# Mutating a minibinder against an HTH arsR-type domain-containing protein

The target is an HTH arsR-type domain-containing protein from Pseudomonadota.

Target sequence: MVKYPASQLDRTFSALVDPTRRAILARLEREPGLSVTEIARPLPLKLPAVMKHLDVLSDAGLIARTKSGRTVSVELVAGPMEEAMAWLRRYERFWSASLDRLADLVEGEEG

Starting binder: DDDEDEFLDRLIEILEEALERHPDYASLIQPGIRYLRLAKKLRRIARRNGDESKVERFAEIDRELPVPLEEAVRLLAIMMSRSQ

In silico complex, binder last:
């Protein structure tokens, strides 16, 4: 449990469950600095629904909105995903032994 | 219970596609695929035998880990479905 900061990973996990939010993040990775309107244009959603998705991503720390004059641009914040990946890599050495135990249960005890 | 098998198949597809795009992540992705295939096989055995005891033991082993594999594999699959 100490090795799994549940609230941070839960927020990241919850934000990433929705395919629209994943599509928004993927686009921001390719095209940083898009406006809210530009993000919304290709989506089959009304602007308030897109704003709600952006709020969820922002609350999870996955995007930041920056105001420059009258324009609000949206940028990907890589840190939370990098932290989640680092967390997974930190524990990868435990996975082989754990999988062997699970495999023994499924395959080796089959009568 | 075809719905859960279909869900596991979907996660496997995501991770197999991710392995092709991200071979540098193979050390995380391949164990994830192996986990999902074991879970699917276990569910098939439990249905055939009418015995859920292995399912409960499987879950117990998973909870004993420093990182429950179920949660780690789901997070990995979701993260990989975003990376293009």
């Amino acid at each position: 449990m100490v090795k799994y900061p549940a609230s941070q990973l839960d927020r990241t996990f919850s934000a990433l469950v929705d395919p629209t939010r994943r599509a928004i993040l993927a686009r921001l990775e390719r095209e940083p600095g898009l406006s809210v309107t530009e993000i919304a244009r290709p989506l089959p959603l009304k602007l308030p629904a897109v704003m709600k998705h952006l709020d969820v991503l922002s609350d999870a720390g996955l995007i930041a909105r920056t105001k420059s004059g009258r324009t609000v641009s949206v940028e990907l914040v890589a840190g939370p995903m990098e932290e989640a990946m680092a967390w997974l890599r930190r524990y990868e050495r435990f996975w082989s032994a754990s999988l062997d135990r699970l495999a023994d249960l499924v395959e080796g005890e089959e009568g | 219970d075809d719905d859960e098998d279909e869900f596991l198949d979907r996660l496997i597809e995501i991770l197999e596609e991710a392995l092709e795009r991200h071979p540098d992540y193979a050390s995380l992705i391949q164990p994830g695929i192996r986990y999902l295939r074991l879970a699917k096989k276990l569910r098939r055995i439990a249905r055939r035998n009418g015995d859920e005891s292995k399912v409960e033991r499987f879950a117990e082993i998973d909870r004993e880990l420093p990182v429950p594999l179920e949660e780690a594999v789901r997070l990995l699959a979701i993260m990989m479905s975003r990376s293009q």

All structures and binding effects here are computed rather than measured, and may be mistaken.

## Round 1: p.Leu38Ala + p.Lys54Arg

The pair is computed to be strongly unfavorable, so the starting binder remains the parent sequence. Binder Leu38 in helix 2 originally rests against target Leu102, Ala103 and Val106, while Lys54 in helix 3 hydrogen-bonds to the backbone of target Leu105. The mutant cannot be placed reliably. Alanine may leave a hydrophobic gap, though the two effects cannot be separated.

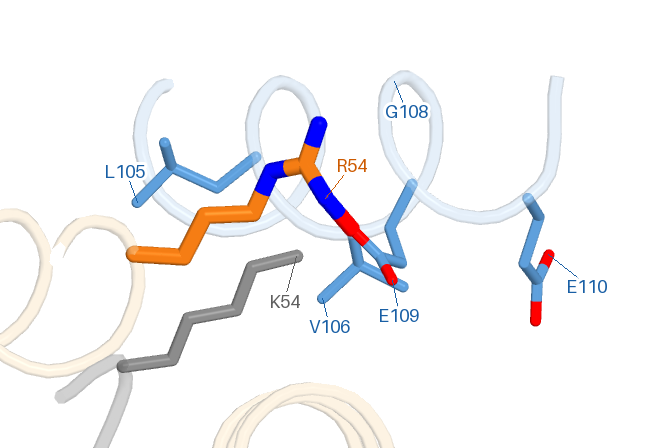
p.Lys54Arg, with the old side chain gray, the new one orange, and target residues including Leu105 and Glu109 blue. Here and below, any dashes link polar atoms that lie close in one sampled model; a bond that most other predictions lack is treated as absent in the text.

## Round 2: p.Tyr35Arg + p.Phe58Ile

This variant is far inferior by the score and is dropped. In the parent sequence, Tyr35 (helix 2) covers target Leu99 and Leu102, and Phe58 (helix 3) covers target Leu102, Leu105 and Val106. No dependable complex emerges, perhaps because a charge and a smaller side chain suit this nonpolar patch poorly.

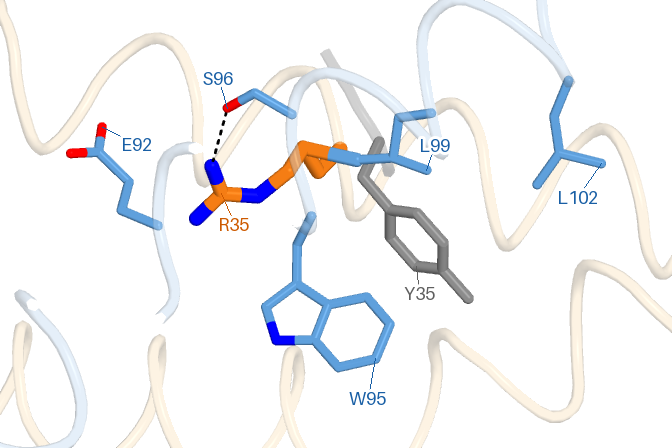
p.Tyr35Arg with target Trp95, Leu99 and Leu102.

## Round 3: p.Met79Ile + p.Arg82Val

These helix 4 mutations are expected to enhance affinity and enter the parent sequence. Binder Ile79 keeps methionine's contacts with target Met81 and Met85. Valine at 82 gives up a salt bridge to target Glu29, gains target Leu25 and stays beside target Arg22. Removing a positive charge next to that arginine may outweigh the lost bridge.

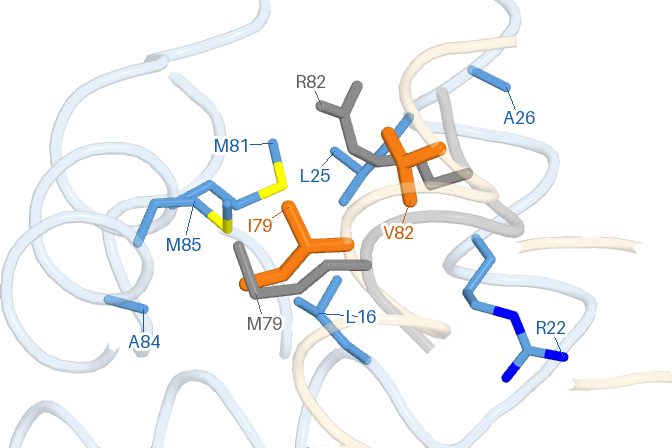
p.Met79Ile + p.Arg82Val with target Arg22, Leu25, Met81 and Met85.

## Round 4: p.Arg34Leu + p.Leu69Tyr + p.Ala72Leu + p.Met80Val

The set is predicted to be harmful and is not kept. In binder helix 4, Tyr69 adds a hydrogen bond to the backbone of target Trp95, and Leu72 reaches target Trp87 and Leu88. However, binder Leu34 loses the salt bridge to target Asp100, and Val80 only grazes target Met85. These losses may exceed the gains.

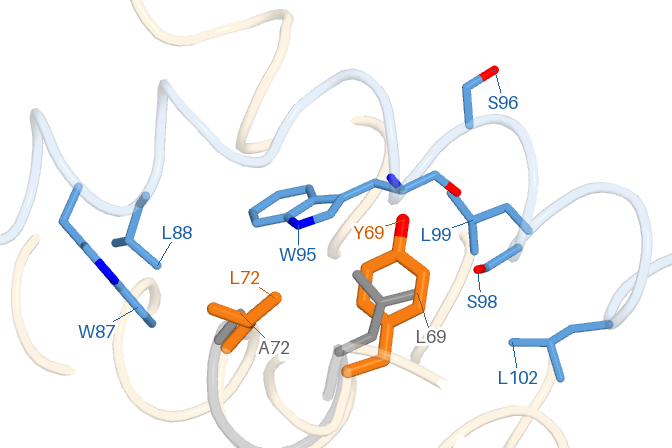
p.Leu69Tyr + p.Ala72Leu with target Trp87, Leu88 and Trp95.

## Round 5: p.Phe58Tyr + p.Val67Tyr

The pair is predicted to be harmless but no improvement, so the parent sequence stands. Binder Tyr58 keeps target Leu102 while losing Leu105 and Val106. In the binder loop, Tyr67 trades target Tyr91 for Leu9. The backbone hydrogen bond to target Leu105, lost in round 3, returns and may compensate.

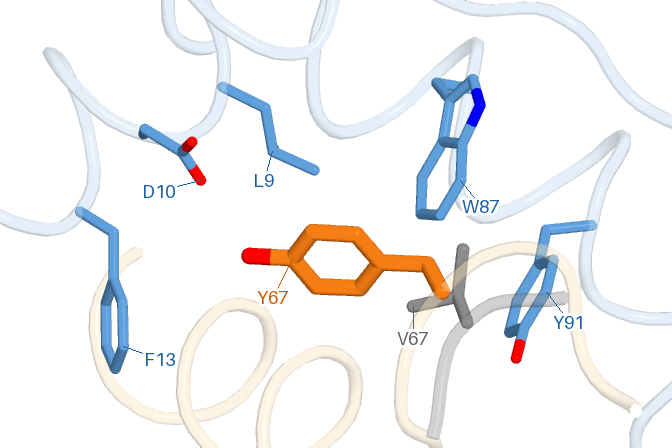
p.Val67Tyr with target Leu9, Trp87 and Tyr91.

## Round 6: p.Ile61Tyr + p.Leu65Ser

Predicted affinity is essentially unchanged, and neither mutation is retained. Binder Tyr61 in helix 3 exchanges target Leu102 for Ser98, which the shortened loop residue 65 now scarcely reaches. One side chain may be filling in for the other.

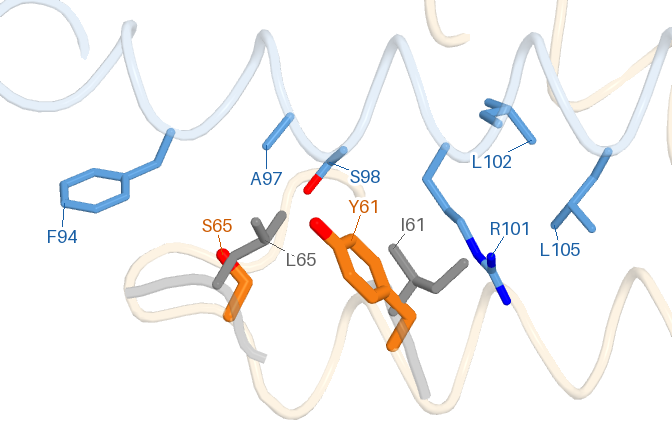
p.Ile61Tyr + p.Leu65Ser with target Phe94, Ser98 and Arg101.

## Round 7: p.Val67Leu + p.Met80Phe

Superior by the score, this variant becomes the parent sequence. Both positions keep their partners: target Trp87 and Tyr91 for binder Leu67, and target Met85 for binder Phe80. Elsewhere, binder Leu65 gains target Trp95 and binder Ile79 gains target Phe13. The larger hydrophobic side chains may fill the interface more snugly.

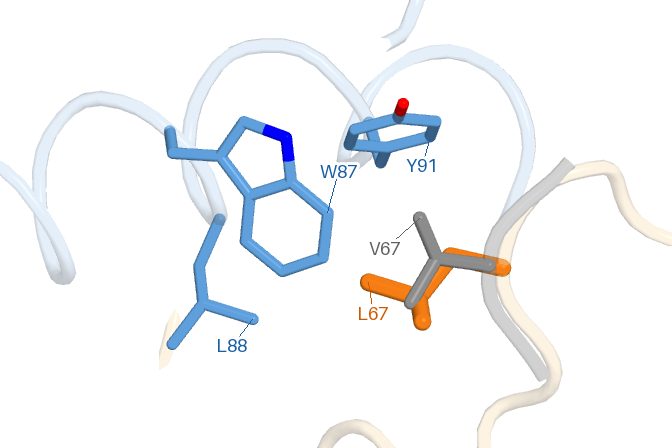
p.Val67Leu with target Trp87, Leu88 and Tyr91.

## Round 8: p.Leu28Phe + p.Leu38Val

These helix 2 mutations are expected to reduce affinity sharply and are discarded. Binder residue 28 shifts from target Leu88 and Trp95 to Met85 and Glu92. Target Val106 loses contact with both residues 38 and 58 of the binder, suggesting that hydrophobic packing loosens around the shorter valine.

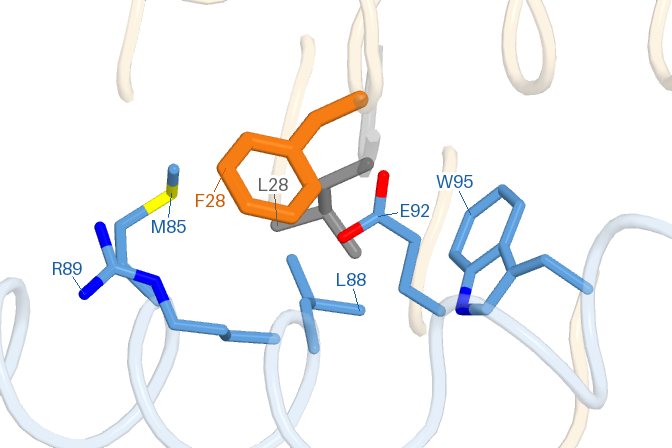
p.Leu28Phe with target Met85, Leu88, Glu92 and Trp95.

## Round 9: p.Ser27Lys + p.Tyr35Ile + p.Ile61Glu + p.Leu76Val

The combination is computed to be highly unfavorable and is set aside. In the parent sequence, Ser27 hydrogen-bonds to target Glu92, binder Tyr35 and Ile61 meet target Leu102, and binder Leu76 lies against target Met85 and Leu88. The mutant has no trustworthy placement, so a penalty for putting glutamate beside leucine is only one possibility.

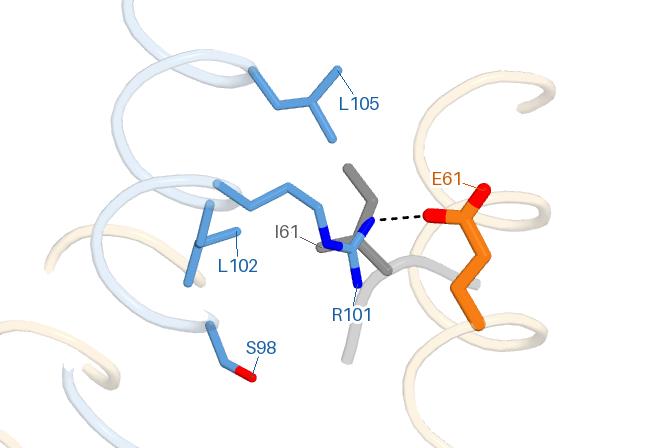
p.Ile61Glu with target Arg101, Leu102 and Leu105.

## Round 10: p.Pro31Lys + p.Ile78Glu

Together these are predicted to be helpful, and both carry forward. In binder helix 2, Lys31 keeps proline's contact with target Trp95, adds Leu99 and forms a salt bridge with target Glu92. In helix 4, Glu78 still touches target Leu16 and now pairs with target Arg22. Each apparently matches a target charge while its carbon chain preserves packing.

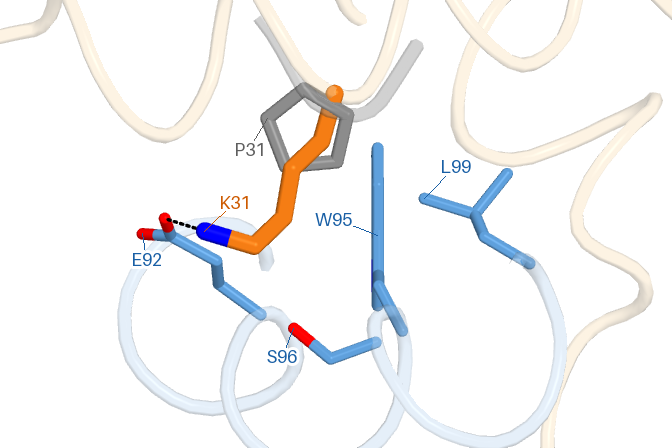
p.Pro31Lys with target Glu92, Trp95 and Leu99.

## Round 11: p.Leu42Ala + p.Leu75His

The pair is computed to be favorable and joins the parent sequence. Binder Ala42 in helix 2 largely withdraws from target Val106, while His75 in helix 4 keeps target Phe13 but loses Leu88. Although binder Leu65 regains target Ser98, the contacts do not explain the improvement.

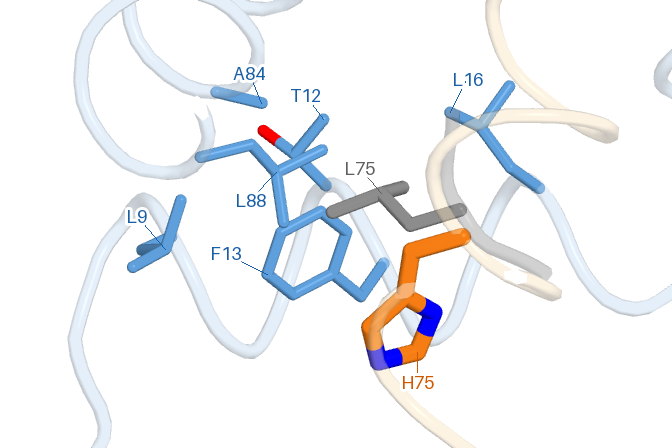
p.Leu75His with target Phe13 and Leu88.

## Round 12: p.Tyr35Phe + p.Lys41Glu + p.Phe58Leu + p.Val73Pro

By the score this variant is greatly inferior, and the parent sequence stays. The original binder residues 35, 41 and 58 contact the target between Leu102 and Glu107, and binder Val73 touches target Trp95. No reliable binding mode is found. Proline could distort helix 4, and the new glutamate could repel target Glu107.

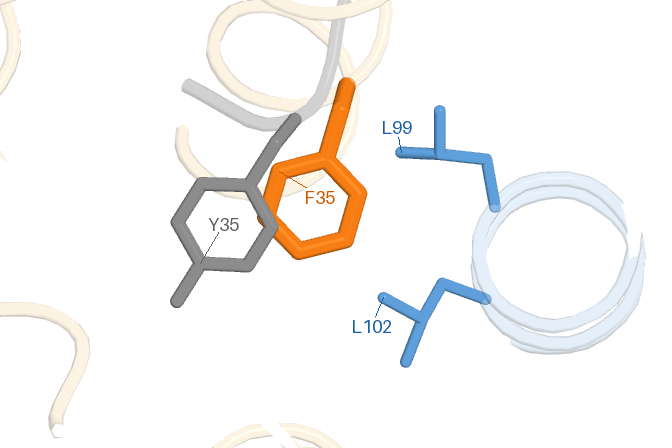
p.Tyr35Phe, laid onto the earlier design's pose, with target Leu99 and Leu102.

## Round 13: p.Gly32Met + p.Leu38His

These helix 2 mutations are predicted to be very harmful and are rejected. Binder Met32 meets target Trp95, which glycine hardly reached, and binder His38 keeps leucine's partners. A polar ring probably suits target Leu102, Ala103 and Val106 poorly even while touching them. Binder Lys31 also loses target Trp95, possibly displaced by the methionine.

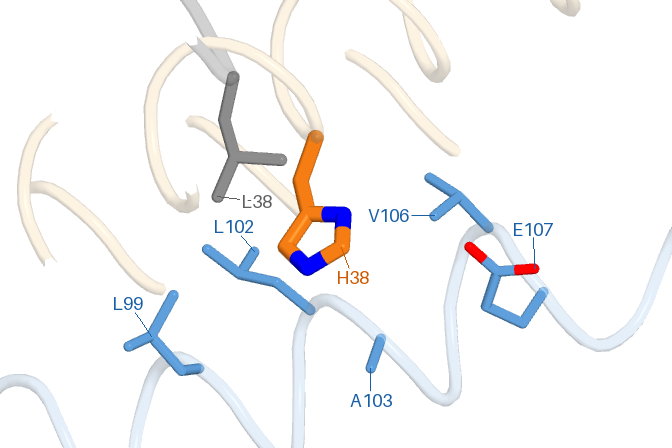
p.Leu38His with target Leu102, Ala103 and Val106.

## Round 14: p.Leu65Ala + p.Glu78Leu

Reduced affinity is expected, so the parent sequence is unchanged. Binder Ala65 only brushes target Ser98, where leucine made contact. Binder Leu78 still meets target Leu16 and Arg22 but cannot form the salt bridge. Either loss could contribute.

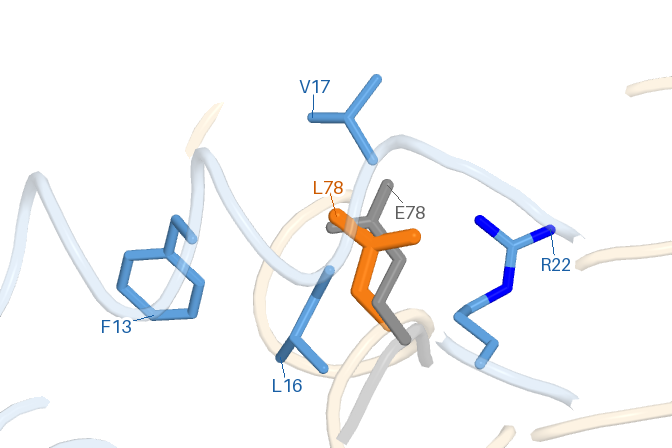
p.Glu78Leu with target Leu16 and Arg22.

## Round 15: p.Tyr25Trp + p.Asp62Ser + p.Glu64Lys + p.Val82Phe

Computed to be strongly unfavorable, this set is dropped. Contacts at binder positions 25 and 62 are unchanged. In helix 3, Lys64 replaces a salt bridge to target Arg101 with a like charge. Binder Phe82 gains target Leu16 and Ala26, while binder Glu78 loses both that leucine and its bridge to target Arg22. Repulsion and crowding are plausible causes.

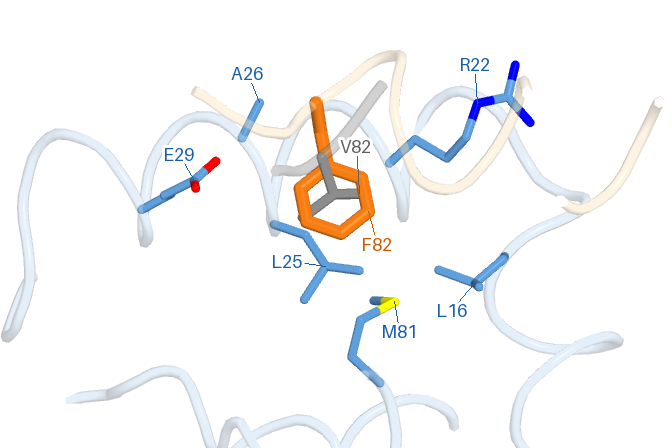
p.Val82Phe with target Leu16, Arg22, Leu25 and Ala26.

## Round 16: p.Asp24Arg + p.Ile33Leu + p.Glu56Asp + p.Glu64Gln

The result is level with the parent sequence by the score and is not adopted. Binder loop residue 24 hydrogen-bonds to target Arg89 through its backbone, with either side chain. Binder positions 33 and 56 make no lasting target contact. Gln64 gives up the salt bridge to target Arg101, suggesting that this bridge is dispensable.

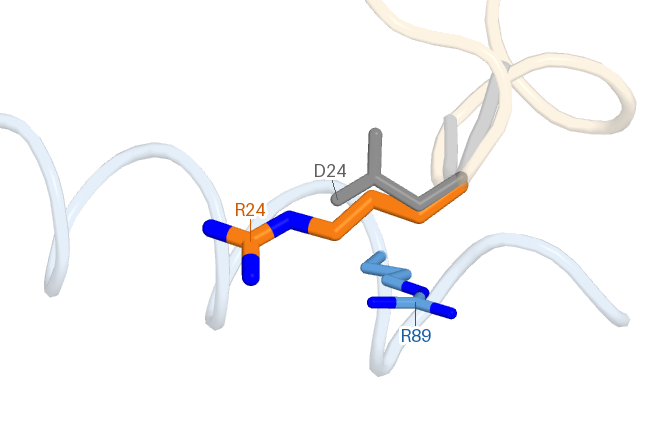
p.Asp24Arg with target Arg89.

## Round 17: p.Asp24Arg + p.Lys41Arg + p.Lys54Ile + p.Ser83Leu

This combination is expected to enhance affinity and is kept. Binder Arg24 retains its backbone bond, and Arg41 exchanges contact with target Glu107 for a salt bridge to Glu110. Binder Ile54 loses lysine's hydrogen bond but lies against target Leu105 and Glu109. Near the binder's C-terminus, Leu83 newly reaches target Met81. These gains apparently outweigh losing the bridge between binder Glu78 and target Arg22.

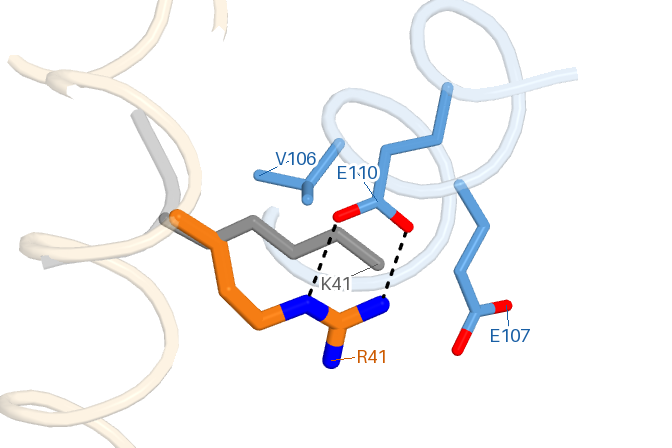
p.Lys41Arg with target Val106, Glu107 and Glu110.

## The final design and what the predictions favor

The best design carries the mutations of rounds 3, 7, 10, 11 and 17. It is far superior to the start by the score, and its interface is modelled with confidence.

Final binder: DDDEDEFLDRLIEILEEALERHPRYASLIQKGIRYLRLAKRARRIARRNGDESIVERFAEIDRELPLPLEEAVRHLAEIFSVLQ

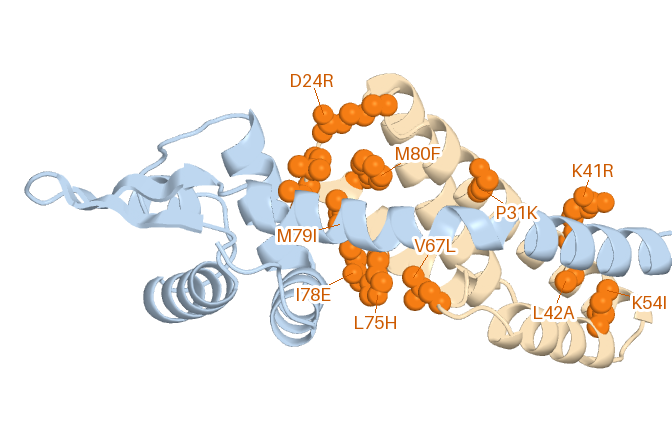
The final complex, with the target pale blue, the binder pale orange and side chains that differ from the start as orange spheres.

Because mutations always come in groups, preferences at single positions are inferences. The predictions favor covering target Leu102, Leu105 and Val106 with binder Tyr35, Leu38 and an aromatic residue at 58. They also favor hydrophobic side chains elsewhere on the binder: Leu28 against target Trp95, Leu67 against target Trp87 and Tyr91, and Ile79, Phe80, a compact Val82 and Leu83 around target Met81 and Met85.

Around this packing, the predictions favor complementary charges: binder Lys31, Arg34 and Arg41 facing target Glu92, Asp100 and Glu110, respectively, and binder Glu78 near target Arg22.

They argue against replacing binder Tyr35 or Leu38, since every variant that does so shows a large predicted loss. Other features to avoid, each seen only in strongly unfavorable combinations, are an aliphatic residue at 58, a positive charge at 64 beside target Arg101, proline at 73 within helix 4, and a bulky ring at 28 or 82.